Researcher: The target is a bacterial GNAT family N-acetyltransferase: MKQYRIDELRPKDHEEIKAYFEERFGSSQMEGVYWIPLDPDLLDEVQAAHAECQPFYFAVVLQPTTISFEFLIRTRNRVRCDCIRYANDAQRDSIIHFADSIFETLKILT

The starting nanobody, numbered sequentially along its chain, is: QVQLVESGGGLVQAEGSLRLSCLVSGDISSIYLMGWYRQAPGKQREFVARIGSSGSTKYADSVRGRFTISKDNSKKTLYLQMGSLQPEDTAVYYCRLYNVFGYWGQGTQVTVSS

Modelled complex:
């Protein structure tokens, strides 16, 4: 599974999600793309050993009618590295939990 | 607004057992990934166990075979059944919910006497 995606956002949903992310993670450098820190306690062995690559992130891509939580775990410090890989089961659970908690808080129907 | 409240700690003799509970309350409908940590005096907080949405578990080597993590989604409660307790298991035990930010409970004291 490469992403957790919700389609058919209403304009109000999009506005509330954007405000939520900007308040907590700041304005995105690329429109609609937010880099969310991965919990360091959930790093795999390779990621934990790569101190120079830390911290690790996943992307949230917010568009007018969709939002996608990307499962590719990446770093801002390298373009290519063995530590850049798709989320394992625990990391994926954490990302989905994060997404669903936002939807519940903002009363977004999924 | 999510709150985690641990209970079930106490004083127990070596080789004894305890069952810890962690009640999850607040604006959350599902428990996906949760775990237990512990911190002994003068030491860093360390991982004990976690359980995922599929029911898959992970344990620290020091507790494998002695501790069992479980959850009850309908009661929003995480459990840690601790058996064959030893004095080195003495610590404050913390419940954690992993959701990027990570929520922690206030902890419950477990003391194992020889």
């Amino acid at each position: 599974m490469k992403q957790y995606r919700i389609d058919e956002l209403r304009p109000k949903d999009h506005e509330e999600i954007k405000a939520y992310f900007e308040e907590r993670f700041g304005s995105s450098q690329m429109e609609g793309v937010y880099w969310i820190p991965l919990d360091p306690d959930l790093l795999d062995e390779v990621q934990a050993a790569h101190a120079e690559c830390q911290p690790f992130y996943f992307a949230v891509v917010l568009q007018p009618t969709t939002i996608s939580f990307e499962f590719l775990i990446r770093t801002r410090n390298r373009v290519r590295c063995d530590c850049i890989r798709y989320a394992n089961d625990a990391q994926r659970d954490s990302i989905i939990h994060f997404a669903d908690s936002i939807f519940e808080t903002l009363k977004i129907l999924t | 607004q999510v709150q985690l409240v641990e209970s079930g700690g106490g004083l127990v003799q070596a080789e004894g057992s305890l069952r810890l509970s962690c009640l999850v309350s607040g604006d959350i409908s599902s428990i996906y990934l949760m775990g237990w940590y512990r911190q002994a005096p003068g030491k860093q907080r360390e991982f004990v166990a976690r359980i995922g949405s599929s029911g898959s578990t992970k344990y620290a080597d020091s507790v494998r075979g002695r501790f069992t993590i479980s959850k009850d989604n309908s009661k929003k409660t995480l459990y840690l059944q601790m058996g064959s307790l030893q004095p080195e298991d003495t610590a404050v035990y913390y419940c954690r919910l992993y959701n990027v930010f990570g929520y922690w409970g206030q902890g419950t004291q477990v003391t194992v006497s020889s």

Modeller: All structures and binding effects here are computed, not measured, and may be mistaken.

Researcher: The binder's Leu33, in CDR1, rests against the target's Leu42 and Ala90. What does Leu33 to Ile do?

Modeller: It is predicted to be very damaging, and no reliable pose emerges. Isoleucine is equally hydrophobic but branches nearer the backbone, so shape probably matters here.

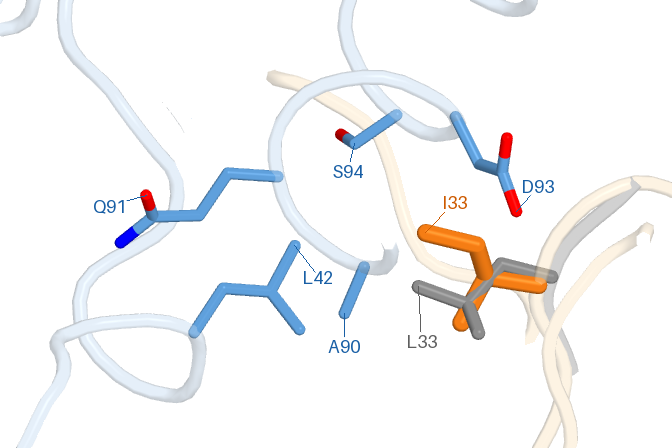
Leu33 to Ile near target Leu42 and Ala90, with the old side chain gray, the new one orange and target residues blue. Dashes in these pictures mark polar contacts in a single prediction; only those that persist from model to model count as bonds in the text.

Researcher: In CDR3, the binder's Asn99 touches the target's His97. What about Asn99 to Tyr?

Modeller: Predicted affinity decreases sharply. Tyrosine contacts target His97 and Phe98, and binder Val100 gains target Phe25, but binder Phe101 loses Phe98. The ring may crowd its neighbour out.

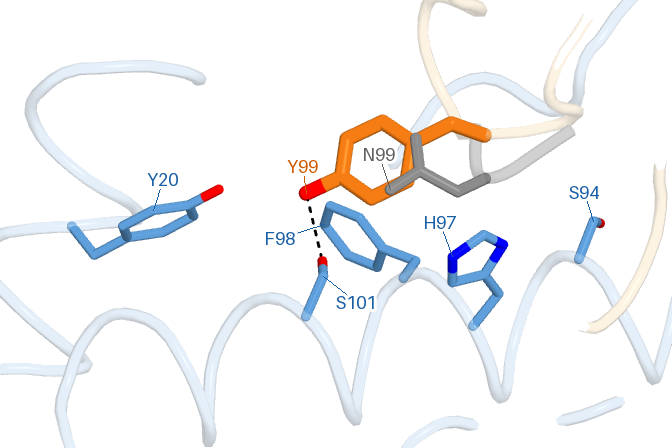
Asn99 to Tyr beside target His97, Phe98 and Ser101.

Researcher: And Asn99 to Phe, at that same contact with His97?

Modeller: This candidate is predicted to bind worse. The ring meets target His97 and Ser101, and binder Phe101 again loses target Phe98. That suggests a problem with bulk, beyond tyrosine's hydroxyl.

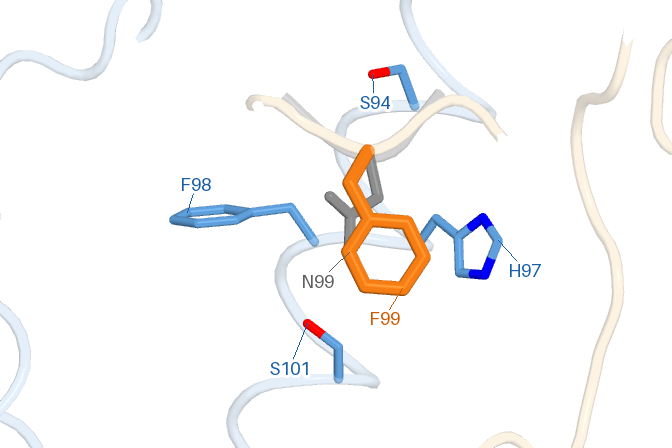
Asn99 to Phe beside target His97, Phe98 and Ser101.

Researcher: The binder's Tyr32, in CDR1, lies on the target's helical Asp93, Ile96 and His97, and touches and hydrogen-bonds to Asp100. How does Tyr32 to Arg fare?

Modeller: It is predicted to be advantageous and becomes the best design so far. Arginine keeps the first three contacts, adding a salt bridge to Asp93 and a backbone hydrogen bond to His97. These apparently outweigh losing Asp100 and binder Ile28's contact with His97.

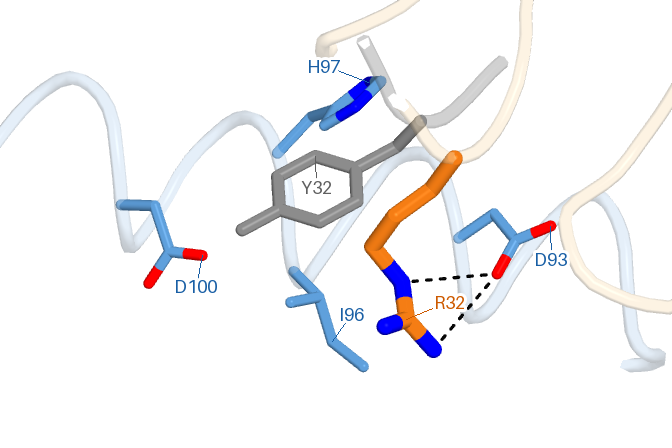
Tyr32 to Arg with target Asp93, Ile96, His97 and Asp100.

Researcher: Keeping Arg32, what about Arg50 to His? This binder residue in CDR2 leans on the target's Leu42.

Modeller: That is expected to hurt badly, leaving no dependable pose. Histidine may be too short to cover the leucine, and its weaker charge may suit this acidic loop less.

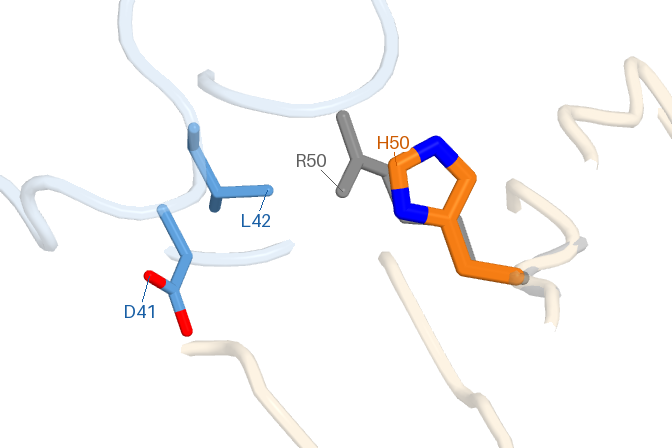
Arg50 to His, overlaid on the earlier pose, with target Asp41 and Leu42.

Researcher: The binder's Asp27, in CDR1, touches the target's Glu104, placing two negative charges together. What happens with Asp27 to Tyr?

Modeller: Predicted affinity increases, making this the best design so far. Tyrosine lies against target His97 and Glu104, and binder Ile28 now touches Glu104 too. Relieved repulsion and added packing could both contribute.

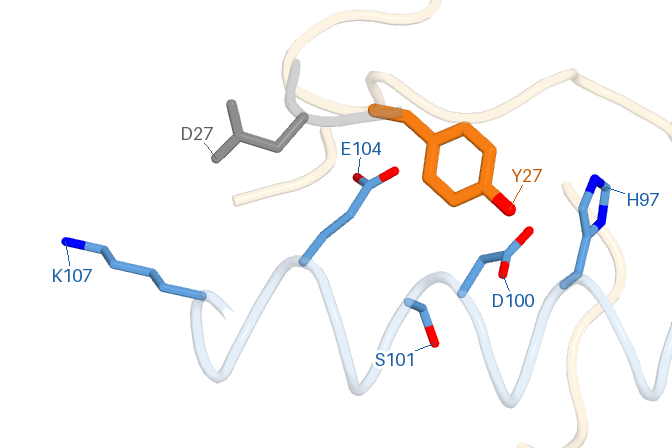
Asp27 to Tyr near target His97 and Glu104.

Researcher: With Tyr27 carried forward, consider Tyr98 to Trp. This binder tyrosine in CDR3 contacts the target's Leu42 and makes a backbone hydrogen bond to His97.

Modeller: The edit is expected to reduce affinity. Tryptophan retains both interactions, but binder Leu33 loses target Asp93, and binder Arg50 loses Leu42. The larger ring probably displaces its neighbours.

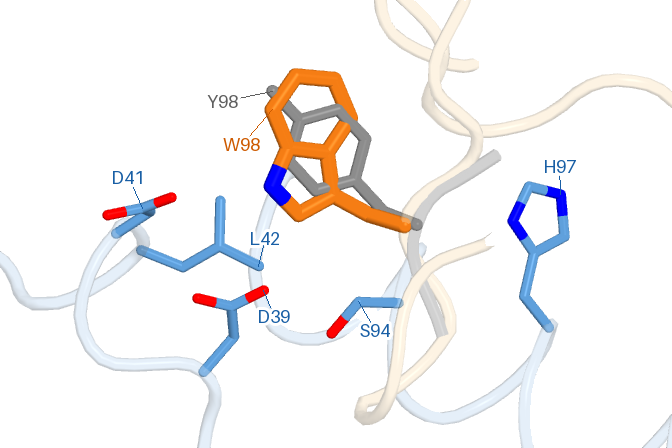
Tyr98 to Trp near target Leu42 and His97.

Researcher: The binder's Arg96, in CDR3, forms salt bridges with Asp39 and Asp41 in a target loop. What about Arg96 to Gly?

Modeller: It is predicted to bind far worse, with no convincing pose. Glycine cannot pair with either aspartate and may also loosen CDR3.

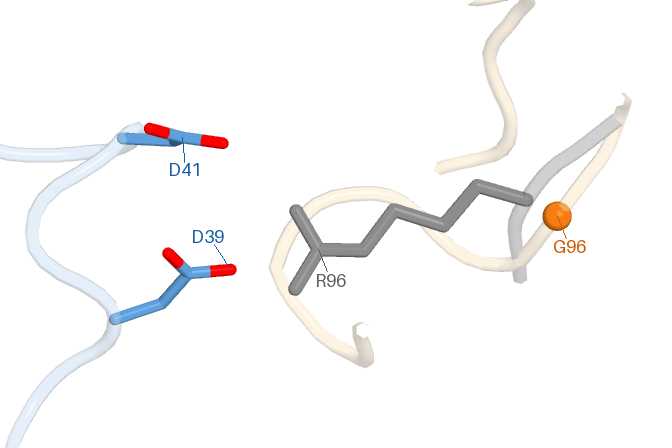
Arg96 to Gly, overlaid on the earlier pose, with target Asp39 and Asp41.

Researcher: The binder's Val100, also in CDR3, nestles against the target's Ile36, Phe58 and Phe98. How does Val100 to Phe compare?

Modeller: It is expected to hurt. The ring keeps Ile36 and Phe98 and reaches target Phe25 and Pro37, but leaves Phe58, while binder Phe101 loses Phe25. This hydrophobic patch seems better fitted to the smaller valine.

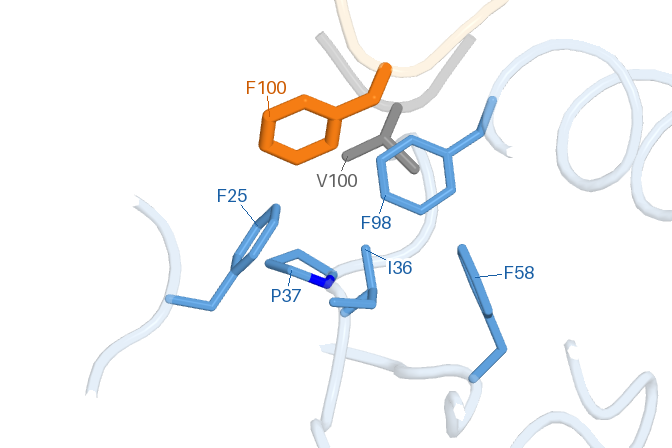
Val100 to Phe among target Phe25, Ile36, Pro37, Phe58 and Phe98.

Researcher: Returning to the binder's bridges with target Asp39 and Asp41, what does Arg96 to Leu do?

Modeller: Predicted affinity decreases steeply, and again no pose is trustworthy. Leucine restores some bulk compared with glycine, so the missing positive charge is the likely common cause.

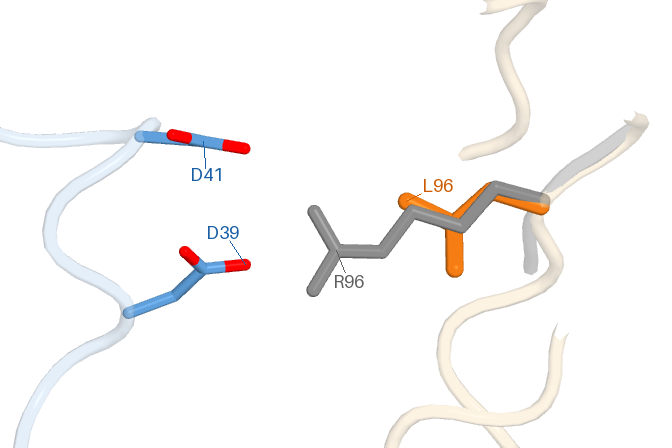
Arg96 to Leu, overlaid on the earlier pose, with target Asp39 and Asp41.

Researcher: The binder's Ile28, in CDR1, touches the target's Glu104 and hydrogen-bonds to it through the backbone. What about Ile28 to Arg?

Modeller: This is expected to enhance affinity and becomes the best design so far. The backbone bond stays, but the packing goes, as does a contact between binder Asn99 and target Phe98. No salt bridge appears, so the contacts don't explain the gain. Longer-range attraction to the acidic helix is one possibility.

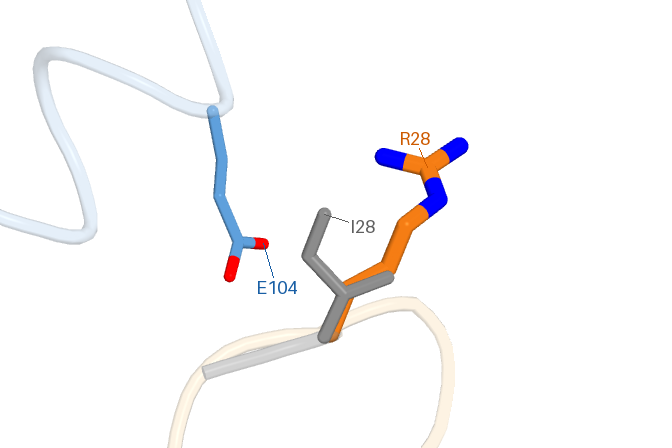
Ile28 to Arg beside target Glu104.

Researcher: Arg28 stays, then. Its neighbour Ser29 touches the target's Asp100 and bonds to Glu104 through both backbone and side chain. And Ser29 to Thr?

Modeller: The candidate is predicted to bind worse. Threonine keeps Asp100 but loses both hydrogen bonds. Binder Arg28 trades its backbone bond for packing and a salt bridge with Glu104, while binder Tyr27 loses that residue. The added methyl probably upsets the loop's hydrogen-bond geometry.

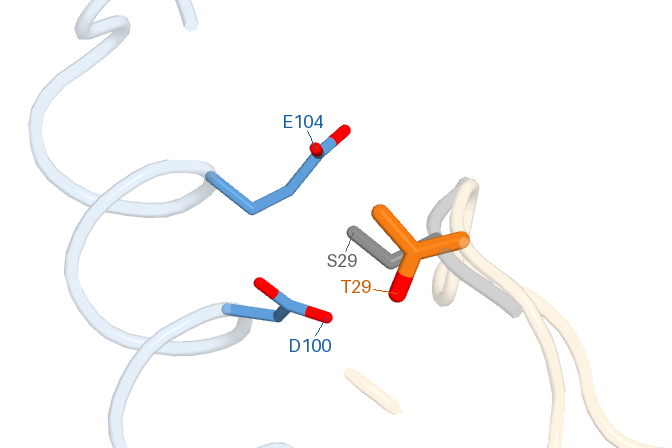
Ser29 to Thr with target Asp100 and Glu104.

Researcher: The binder's Asn99 now touches the target's His97 and hydrogen-bonds to Ser101. What about Asn99 to Ser?

Modeller: It is predicted to be tolerated, with no clear change, so Asn99 stays. Serine only grazes the target. Binder Phe101 gains target Arg24, while binder Val100 loses its backbone bond to target Ser94. Staying small seems to matter more here than asparagine's particular contacts.

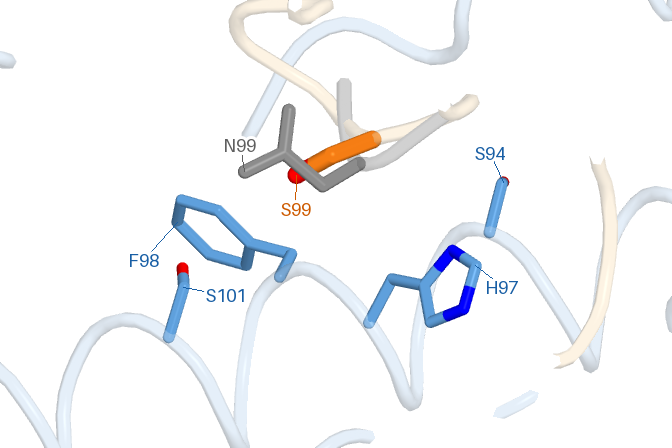
Asn99 to Ser near target Ser94, His97, Phe98 and Ser101.

Researcher: The binder's Arg32 lies along target Asp93, Ile96 and His97, with its salt bridge and backbone bond. How does Arg32 to Pro fare?

Modeller: It is predicted to be severely damaging and yields no credible pose. Proline removes the charge and the backbone NH, and may distort CDR1.

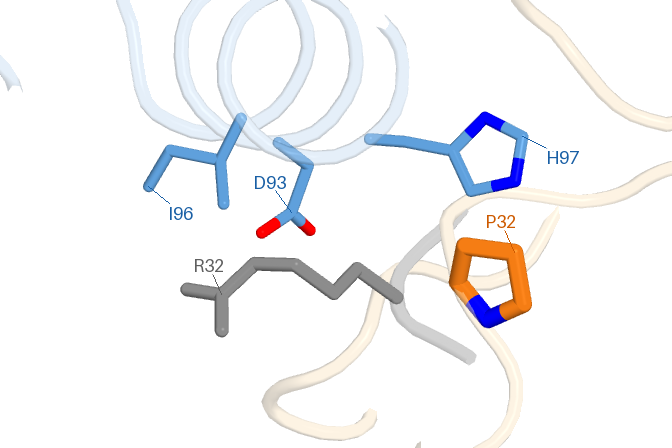
Arg32 to Pro with target Asp93, Ile96 and His97.

Researcher: And Arg32 to Tyr, restoring the original residue against that helix?

Modeller: Predicted affinity decreases. Tyrosine keeps the packing and the backbone bond to His97, but lacks the Asp93 salt bridge. Binder Asn99 gains target Phe98, and binder Val100 loses its bond to target Ser94. This supports charge pairing as arginine's likely advantage.

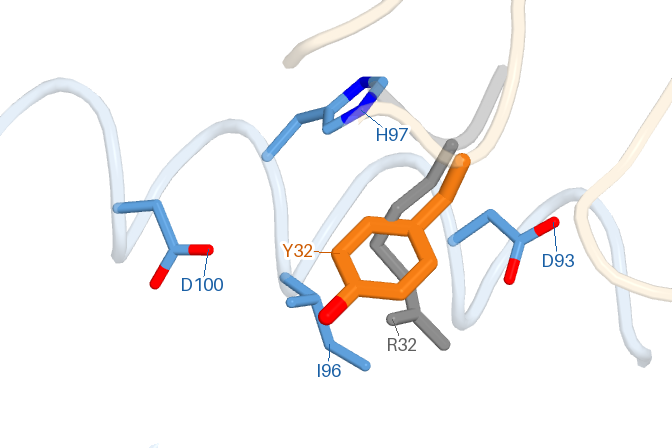
Arg32 to Tyr with target Asp93, Ile96, His97 and Asp100.

Researcher: What about Arg96 to Lys, where the binder pairs with target Asp39 and Asp41?

Modeller: Predicted affinity is essentially unchanged, and Arg96 stays. Lysine makes both salt bridges, while binder Asn99 gains target Phe98 and binder Val100 loses its Ser94 bond. Either long, positive side chain appears sufficient.

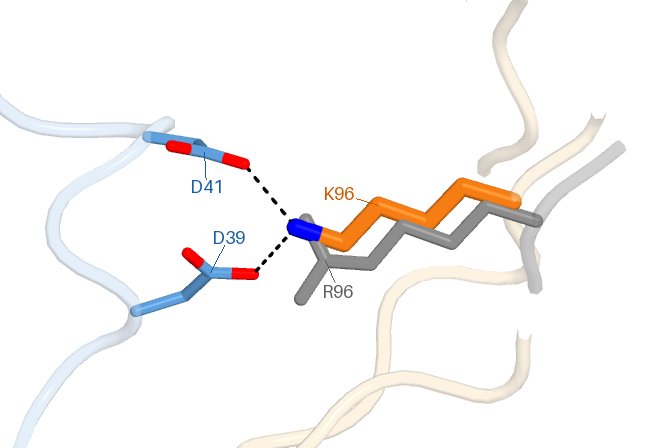
Arg96 to Lys with target Asp39 and Asp41.

Researcher: Which design comes out best overall?

Modeller: The one combining Tyr32 to Arg, Asp27 to Tyr and Ile28 to Arg, all in CDR1. It is predicted to bind far better than the start, with a confidently modelled interface.

Its sequence is: QVQLVESGGGLVQAEGSLRLSCLVSGYRSSIRLMGWYRQAPGKQREFVARIGSSGSTKYADSVRGRFTISKDNSKKTLYLQMGSLQPEDTAVYYCRLYNVFGYWGQGTQVTVSS

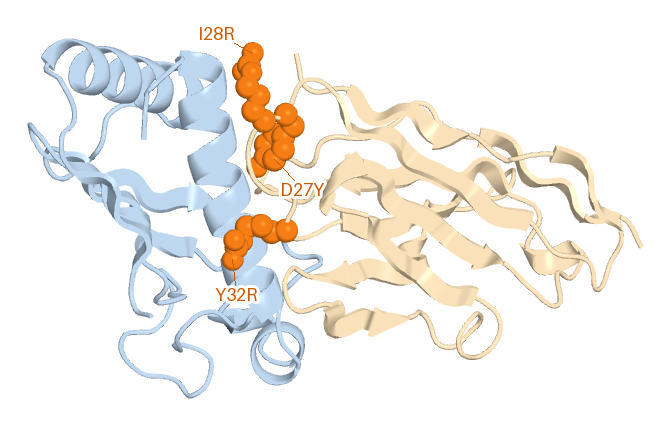
The final complex, with the target pale blue, the binder pale orange and side chains that differ from the start as orange spheres.

Researcher: What does this target want from a binder?

Modeller: The predictions favor positive charge facing its acidic residues: arginine or lysine at binder position 96 for target Asp39 and Asp41, and arginine at 32 for Asp93. Near target Glu104, they favor tyrosine over aspartate at 27, arginine at 28, and serine's hydrogen bonds at 29.

Elsewhere they favor preserving the fit. Binder Leu33, Arg50 and Tyr98 cover target Leu42, while binder Val100 and Phe101 meet the hydrophobic patch around target Phe98. Position 99 suits a small polar residue.

In the binder, they argue against uncharged residues at 96, proline at 32, histidine at 50, branching near the backbone at 29 or 33, and added aromatic bulk at 98, 99 or 100, where larger rings cost their neighbours contacts.